The target was the large ribosomal subunit protein eL18 from an unclassified member of Candidatus Micrarchaeota, and the sequence used may represent a single domain of it. The site considered here was a patch of loops bordered by strand and helix residues. The binder was an 87-residue minibinder.

Target sequence: MVKKGPENIQTRKLAANLEATGRKNKSGLWERVASILNKPSRSRCEVNLDRLDKITKEGDTAVVAGKILGNGALTHKLTIAYWKASASALEKIKASGSKAMTLAEMAEKNPKGSKTILVK

Starting binder sequence: DLLEELIRLAYRYYLIIEKVKEKAKTKKEIEFERKFRSQSSTALSAIIKLYLKGESPDFVREEMEDSKKEIYYLPKNNPEEAKKLLQ

Computed backbone of the complex, before any changes:
Amino acid sequence: MVKKGPENIQTRKLAANLEATGRKNKSGLWERVASILNKPSRSRCEVNLDRLDKITKEGDTAVVAGKILGNGALTHKLTIAYWKASASALEKIKASGSKAMTLAEMAEKNPKGSKTILVK
Amino acid sequence: DLLEELIRLAYRYYLIIEKVKEKAKTKKEIEFERKFRSQSSTALSAIIKLYLKGESPDFVREEMEDSKKEIYYLPKNNPEEAKKLLQ
């Protein structure tokens, strides 16, 4: 049974918002992200910067349905949407010149989820 | 005590770094040491900043656990070096 608390409630509200956005805009991306967020937190991905860098190209938009960890570095500039990120990851993302935003912010700016890479 | 936990984490990373430095001889092994040292330094610096800003103990502890994950990812990406240097 998943422990309920303010963080879990906020994650469920985020998932509901993303699901609604996906249905309204016929976006499989946001529906899939919402599905991942509704699962237990251990089921959500943890992605290091080395892996993120390897699967992307300069200027790509990456949607991470999970937490970004700070092992490695980014060698090109990205736009990244995430659920959570470690402090070391955020410092490195800023140092690389990449843009970081929350999943909610990305869904507002790109409600169809067009031209994005879903990370796990 | 959160400060005591943070100091113990920093000391643990220091001990691992010193062990790896003593053993590393090839170019790949020396590069593994550099990556380990760089990642631990970056993570500890970020955590210390949060602690000094007065962030909640639970938040600082979450960041400490994230740093452990970040550090231990290096063995998975460098299995031959890890086998030799960290056993």

On the target, the site comprised Gly70, Asn71, Gly72, Lys84, Ala85 and Ser86 in loops; Glu46, Asn48, Lys67 and Leu69 in strands; and Asp50, Ala87, Ser88, Ala89, Glu91 and Lys92 in helices. All structures and outcomes reflect a computed view of the interface, not laboratory measurements. Each trial mutated the best binder so far, called the baseline, and was compared with it.

Trial 1 tested K49A/K69I, replacing lysines in the binder's helices 2 and 3. Neither had assignable contacts, because the starting design could not be placed reliably on the target. After these mutations, the binder was predicted to bind more loosely. Its placement remained uncertain, so the loss could not be traced to either position.

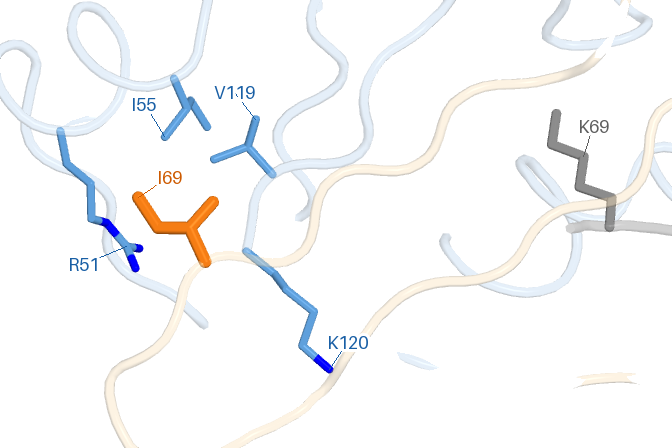
K69I near target Arg51, Ile55, Val119 and Lys120, with the old binder overlaid on the new pose; in close-ups the old side chain is gray, the new one orange and target residues blue. Throughout, dashed lines are the polar contacts of just the one model drawn; the text counts only contacts that most of the models share.

Trial 2 made E33F/Q39K in helix 2, where neither original residue had a defined partner. The variant was predicted to bind less avidly than the baseline. It too lacked a dependable binding mode, leaving the effects of the aromatic ring and the added positive charge unresolved.

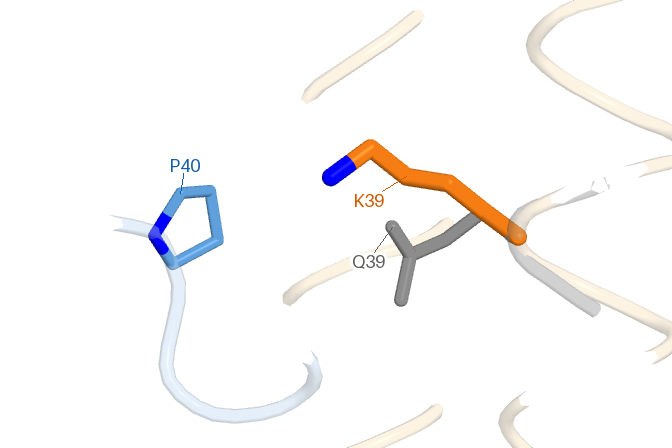
Q39K near target Pro40, with the old binder overlaid on the new pose.

Trial 3 introduced A43V at another helix 2 position without known contacts. The binder was expected to lose affinity relative to the baseline. Branched valine suits helices less well than alanine, which may have mattered, but no trustworthy complex emerged to support this.

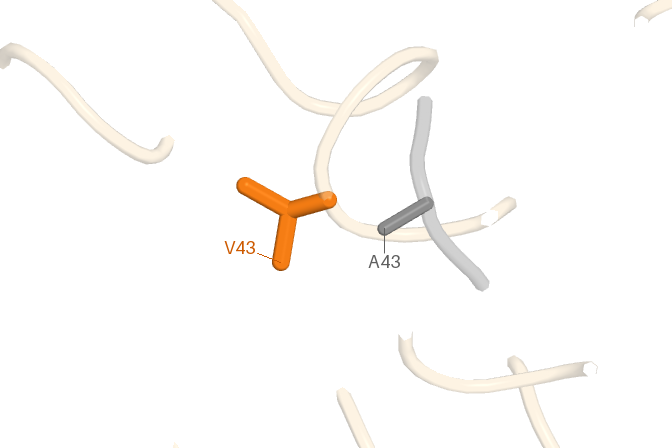
A43V, with the old binder overlaid on the new pose and no target residue close enough to draw.

Trial 4 made P75L in helix 3, where the proline's relation to the target was likewise undefined. The variant was predicted to bind far more tightly and became the baseline. The binder now had a credible pose, although its Leu75 made no lasting contact with the target. Proline cannot donate a backbone hydrogen bond and disrupts helices, so leucine may have helped indirectly by regularizing helix 3.

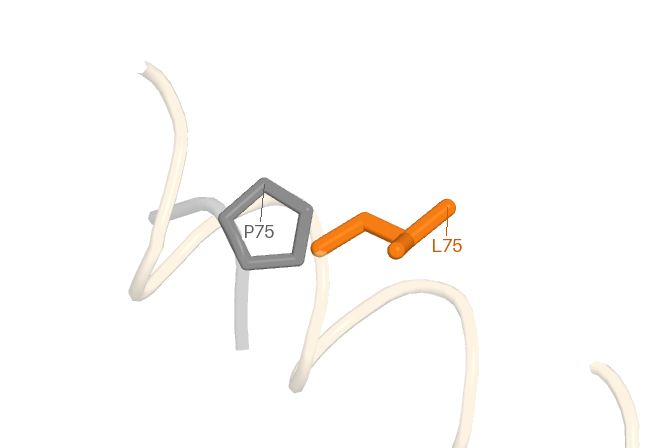
P75L, with no target residue close enough to draw.

Trial 5 combined T42I/D58N. The binder's Thr42, in helix 2, rested against target Ser88, while its Asp58, in helix 3, grazed target Met1. After these mutations, the binder was expected to bind tighter, and both were carried forward. Ile42 lay against target Lys92 as well as Ser88, and Asn58 had no persistent partner. The larger nonpolar side chain plausibly covered the aliphatic part of the lysine, but the two mutations were not separated, so neither could be credited alone.

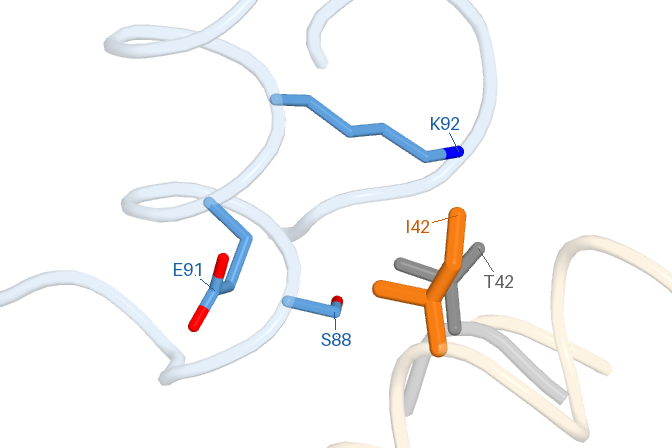
T42I with target Ser88, Glu91 and Lys92.

Trial 6 shortened an acidic side chain in helix 3 with E63D. The binder's Glu63 had leaned on target Ala87 and hydrogen-bonded to its backbone. The variant was computed to bind far less avidly than the baseline. It adopted a different pose, in which Asp63 formed salt bridges with target Arg32, Lys39 and Lys120 and lay against the last of these. Aspartate was probably too short to reach the Ala87 backbone, and the new ion pairs apparently did not compensate.

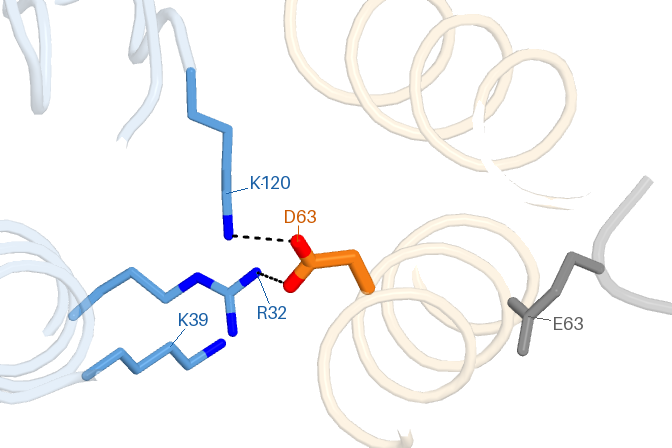
E63D with target Arg32, Lys39 and Lys120, with the old binder overlaid on the new pose.

Trial 7 made A43S, adding a hydroxyl to a helix 2 residue that only brushed target Ser88. The binder was expected to show a large loss in affinity, and its position on the target became uncertain. Such a light contact hardly explained the result. Together with the earlier valine variant, it suggested a need for a small, helix-favoring residue here.

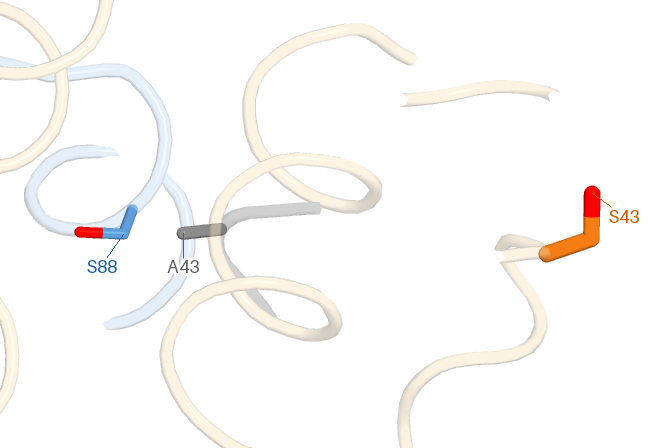
A43S near target Ser88, with the variant overlaid on the earlier design's pose.

Trial 8 tested I30K/S41I at two helix 2 positions that had no regular contact with the target. The variant was predicted to bind about as well as the baseline and was not adopted. Neither new side chain engaged the target, consistent with both lying outside the interface.

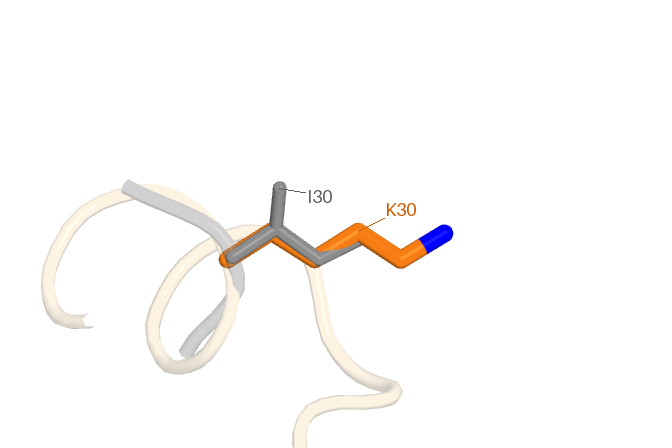
I30K, with no target residue close enough to draw.

Trial 9 examined I30K alone, again replacing an isoleucine that had no target partner. After this mutation, the binder was expected to bind as before, and the baseline was retained. Lys30 also stayed clear of the target. This made it unlikely that the preceding pair had concealed large opposing effects.

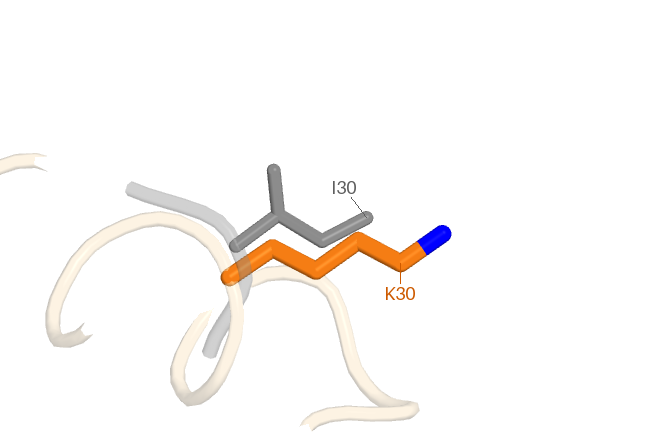
I30K on its own, with no target residue within drawing range.

Trial 10 removed a positive charge from helix 3 with K68Q. The binder's Lys68 had made no consistent contact with the target. The variant was predicted to bind far less avidly than the baseline and could no longer be placed with confidence. Interface contacts did not account for this, although the lysine may have stabilized its helix through nearby acidic residues of the binder.

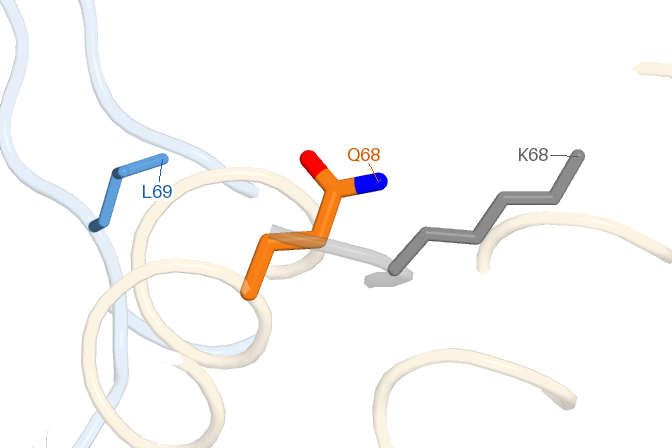
K68Q near target Leu69, with the variant overlaid on the earlier design's pose.

Trial 11 introduced I42N, where the binder's isoleucine lay against target Ser88 and Lys92. A large loss in affinity was predicted, and no well-defined complex remained. Both threonine and isoleucine had supported a pose, and each offers a branched side chain with a methyl group. Asparagine probably lacked the nonpolar surface needed against the target helix.

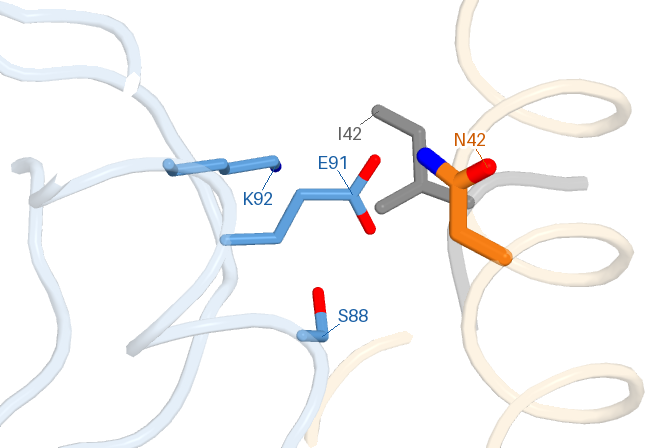
I42N with target Ser88, Glu91 and Lys92.

Trial 12 made E70S in helix 3. The binder's Glu70 had nestled against target Leu69 and Gly70, hydrogen-bonding to the Gly70 backbone and to Ser86 and Ser88, while its own backbone bonded to target Asn71. The variant was predicted to bind far less tightly than the baseline, and its pose was unresolved. Serine presumably had neither the reach nor the carboxylate to link the two target segments.

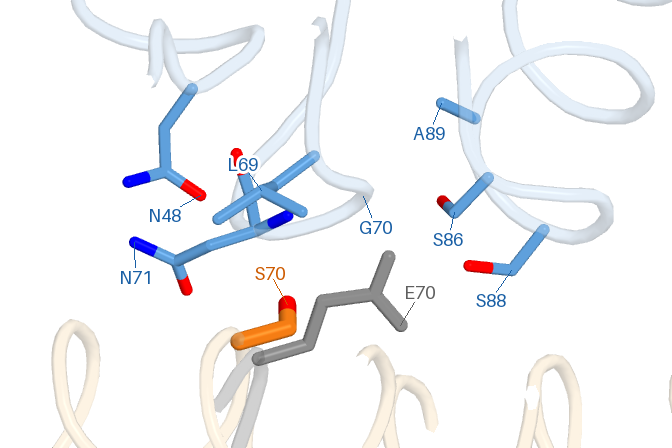
E70S with target Asn48, Leu69, Gly70, Asn71, Ser86, Ser88 and Ala89.

Trial 13 tested Q39I in helix 2. The binder's Gln39 had formed hydrogen bonds with the target's Gly70 backbone and with Lys92. After this mutation, the binder was expected to bind much more loosely, with no settled orientation. Isoleucine's side chain can make neither bond, suggesting that the amide was important. The earlier lysine at this position also lacked an amide, although it was tested alongside another mutation and on a different baseline.

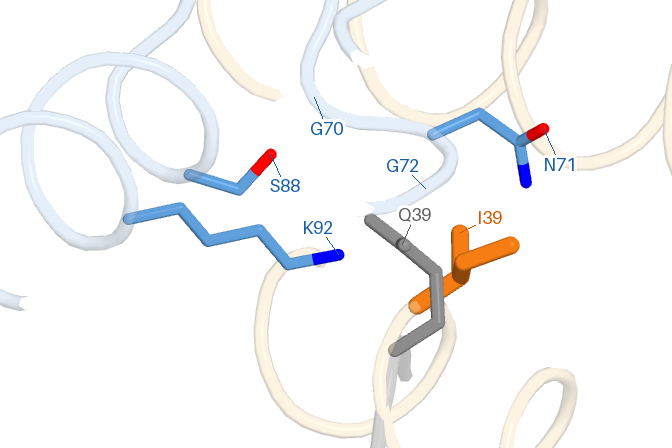
Q39I near target Gly70, Asn71, Gly72, Ser88 and Lys92, with the variant overlaid on the earlier design's pose.

Trial 14 combined N58D/E63D in helix 3, restoring the original aspartate at position 58. The binder's Asn58 had no stable target partner, whereas its Glu63 touched target Ala87 and bonded to that residue's backbone. The variant was computed to bind far less avidly than the baseline, and its contacts could not be assigned. E63D alone had already caused a large predicted loss, so the pair revealed little about position 58.

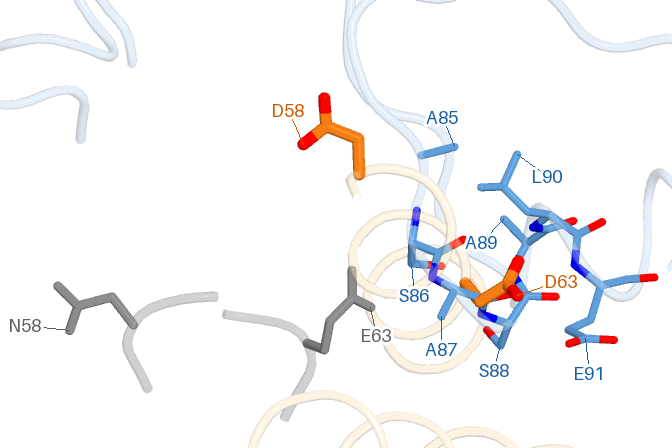
N58D/E63D near target Ala85, Ser86, Ala87, Ser88, Ala89, Leu90 and Glu91, with the variant overlaid on the earlier design's pose.

Trial 15 made A46R in helix 2, where the binder's alanine sat against target Ala87. The binder was expected to show a large drop in affinity, and no reliable arrangement was found. Two alanines in contact imply a close approach of the helices, which probably left no room for a long, charged side chain.

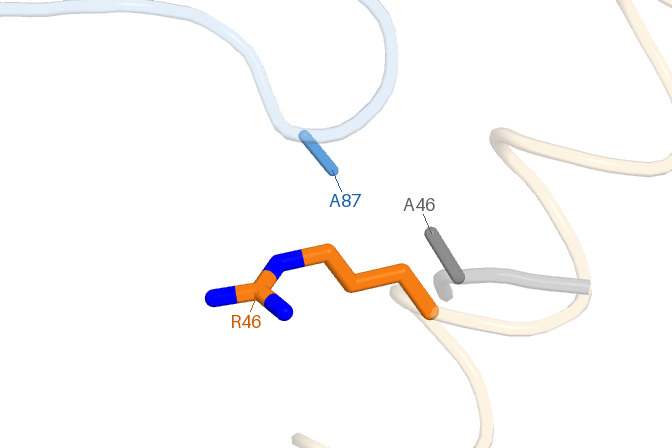
A46R with target Ala87.

Trial 16 introduced E70Q, exchanging a carboxylate for an amide of similar size. The binder's glutamate had contacted target Leu69 and made hydrogen bonds to Gly70, Asn71, Ser86 and Ser88. The variant was predicted to bind far less tightly than the baseline and had no convincing pose. Since glutamine kept the length that serine lacked, reach alone was apparently insufficient. The target's backbone and serine hydroxyls probably favored a charged group with both oxygens accepting hydrogen bonds.

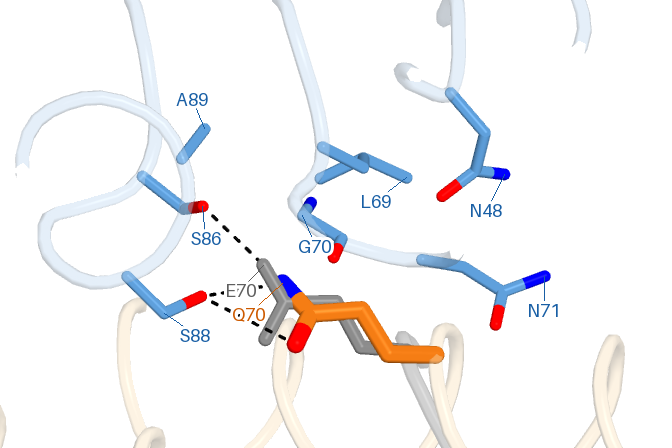
E70Q with target Asn48, Leu69, Gly70, Asn71, Ser86, Ser88 and Ala89.

Trial 17 made V60I, adding one carbon to a helix 3 residue with no sustained target contact. After this mutation, the binder was predicted to bind tighter, and the variant became the baseline. Ile60 did not engage the target either, so direct contacts did not explain the gain. Better packing within the binder was one possibility.

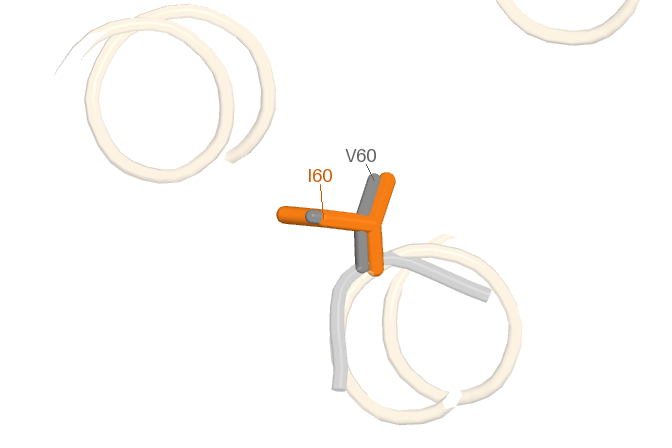
V60I, with no target residue close enough to draw.

Trial 18 combined L9F/A43S. The binder's Leu9, in helix 1, had no steady partner on the target, and its Ala43 lightly touched target Ser88. The variant was expected to bind far less avidly than the baseline, and its placement was again doubtful. A43S alone had produced a similar result on the previous baseline, so the effect of the phenylalanine remained unknown.

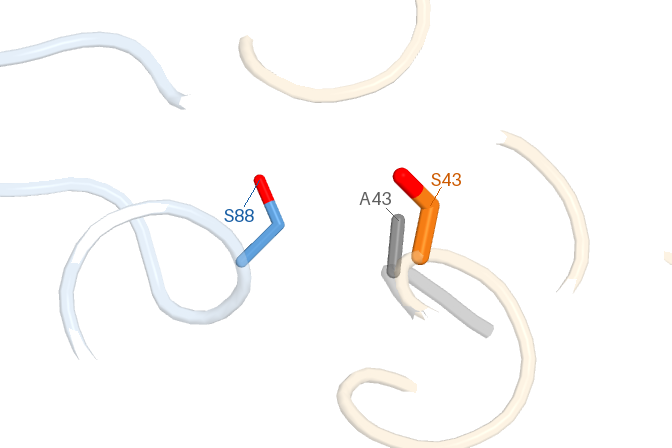
A43S near target Ser88, with the double variant overlaid on the earlier design's pose.

The best design overall was that of trial 17, carrying T42I/D58N/V60I/P75L. It was predicted to bind far more tightly than the starting design, through a confidently modelled interface. Of its four mutated residues, only Ile42 consistently touched the target.

Final binder sequence: DLLEELIRLAYRYYLIIEKVKEKAKTKKEIEFERKFRSQSSIALSAIIKLYLKGESPNFIREEMEDSKKEIYYLLKNNPEEAKKLLQ

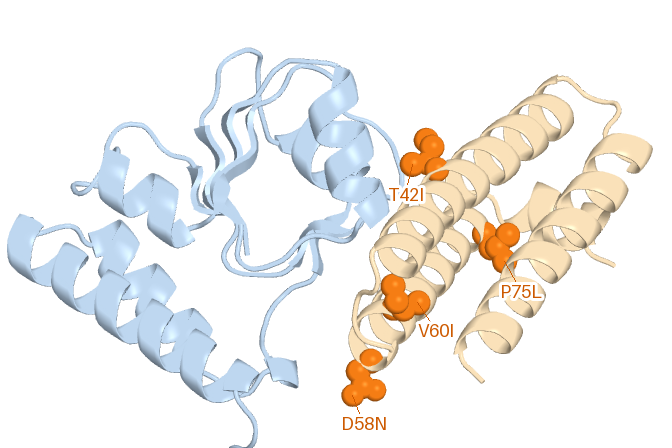
The final complex, with the target in pale blue, the binder in pale orange and side chains that differ from the start as orange spheres.

For this target, the predictions favored a binder whose helices 2 and 3 combined precisely placed hydrogen-bonding groups with compact nonpolar contacts. Binder position 70 called for glutamate to link the target's Gly70 backbone with Ser86 and Ser88. Position 63 called for the full length of glutamate to reach the target's Ala87 backbone, and position 39 for a glutamine amide between target Gly70 and Lys92. Beside these, the predictions favored a branched, nonpolar residue at binder position 42 against target Ser88 and Lys92, and alanine at positions 43 and 46, near target Ser88 and Ala87 respectively.

Helix 3 supplied further modelled contacts whose individual contributions were not tested. Binder Glu62 and Asp66 formed salt bridges with target Lys67, and Asp66 also lay against target Leu69 and Ser86. Binder Lys69 paired with target Glu46 and touched target Leu69, while binder Tyr73 covered target Asn48, Leu69 and Asn71.

The predictions disfavored shortening binder Glu63 or Glu70, neutralizing Glu70, making position 39 nonpolar, placing asparagine at 42, and enlarging the alanines at 43 and 46. Among binder positions without steady target contact, they favored leucine over proline at 75, isoleucine over valine at 60 and lysine over glutamine at 68, probably because these residues supported the helix that presented most of the interface.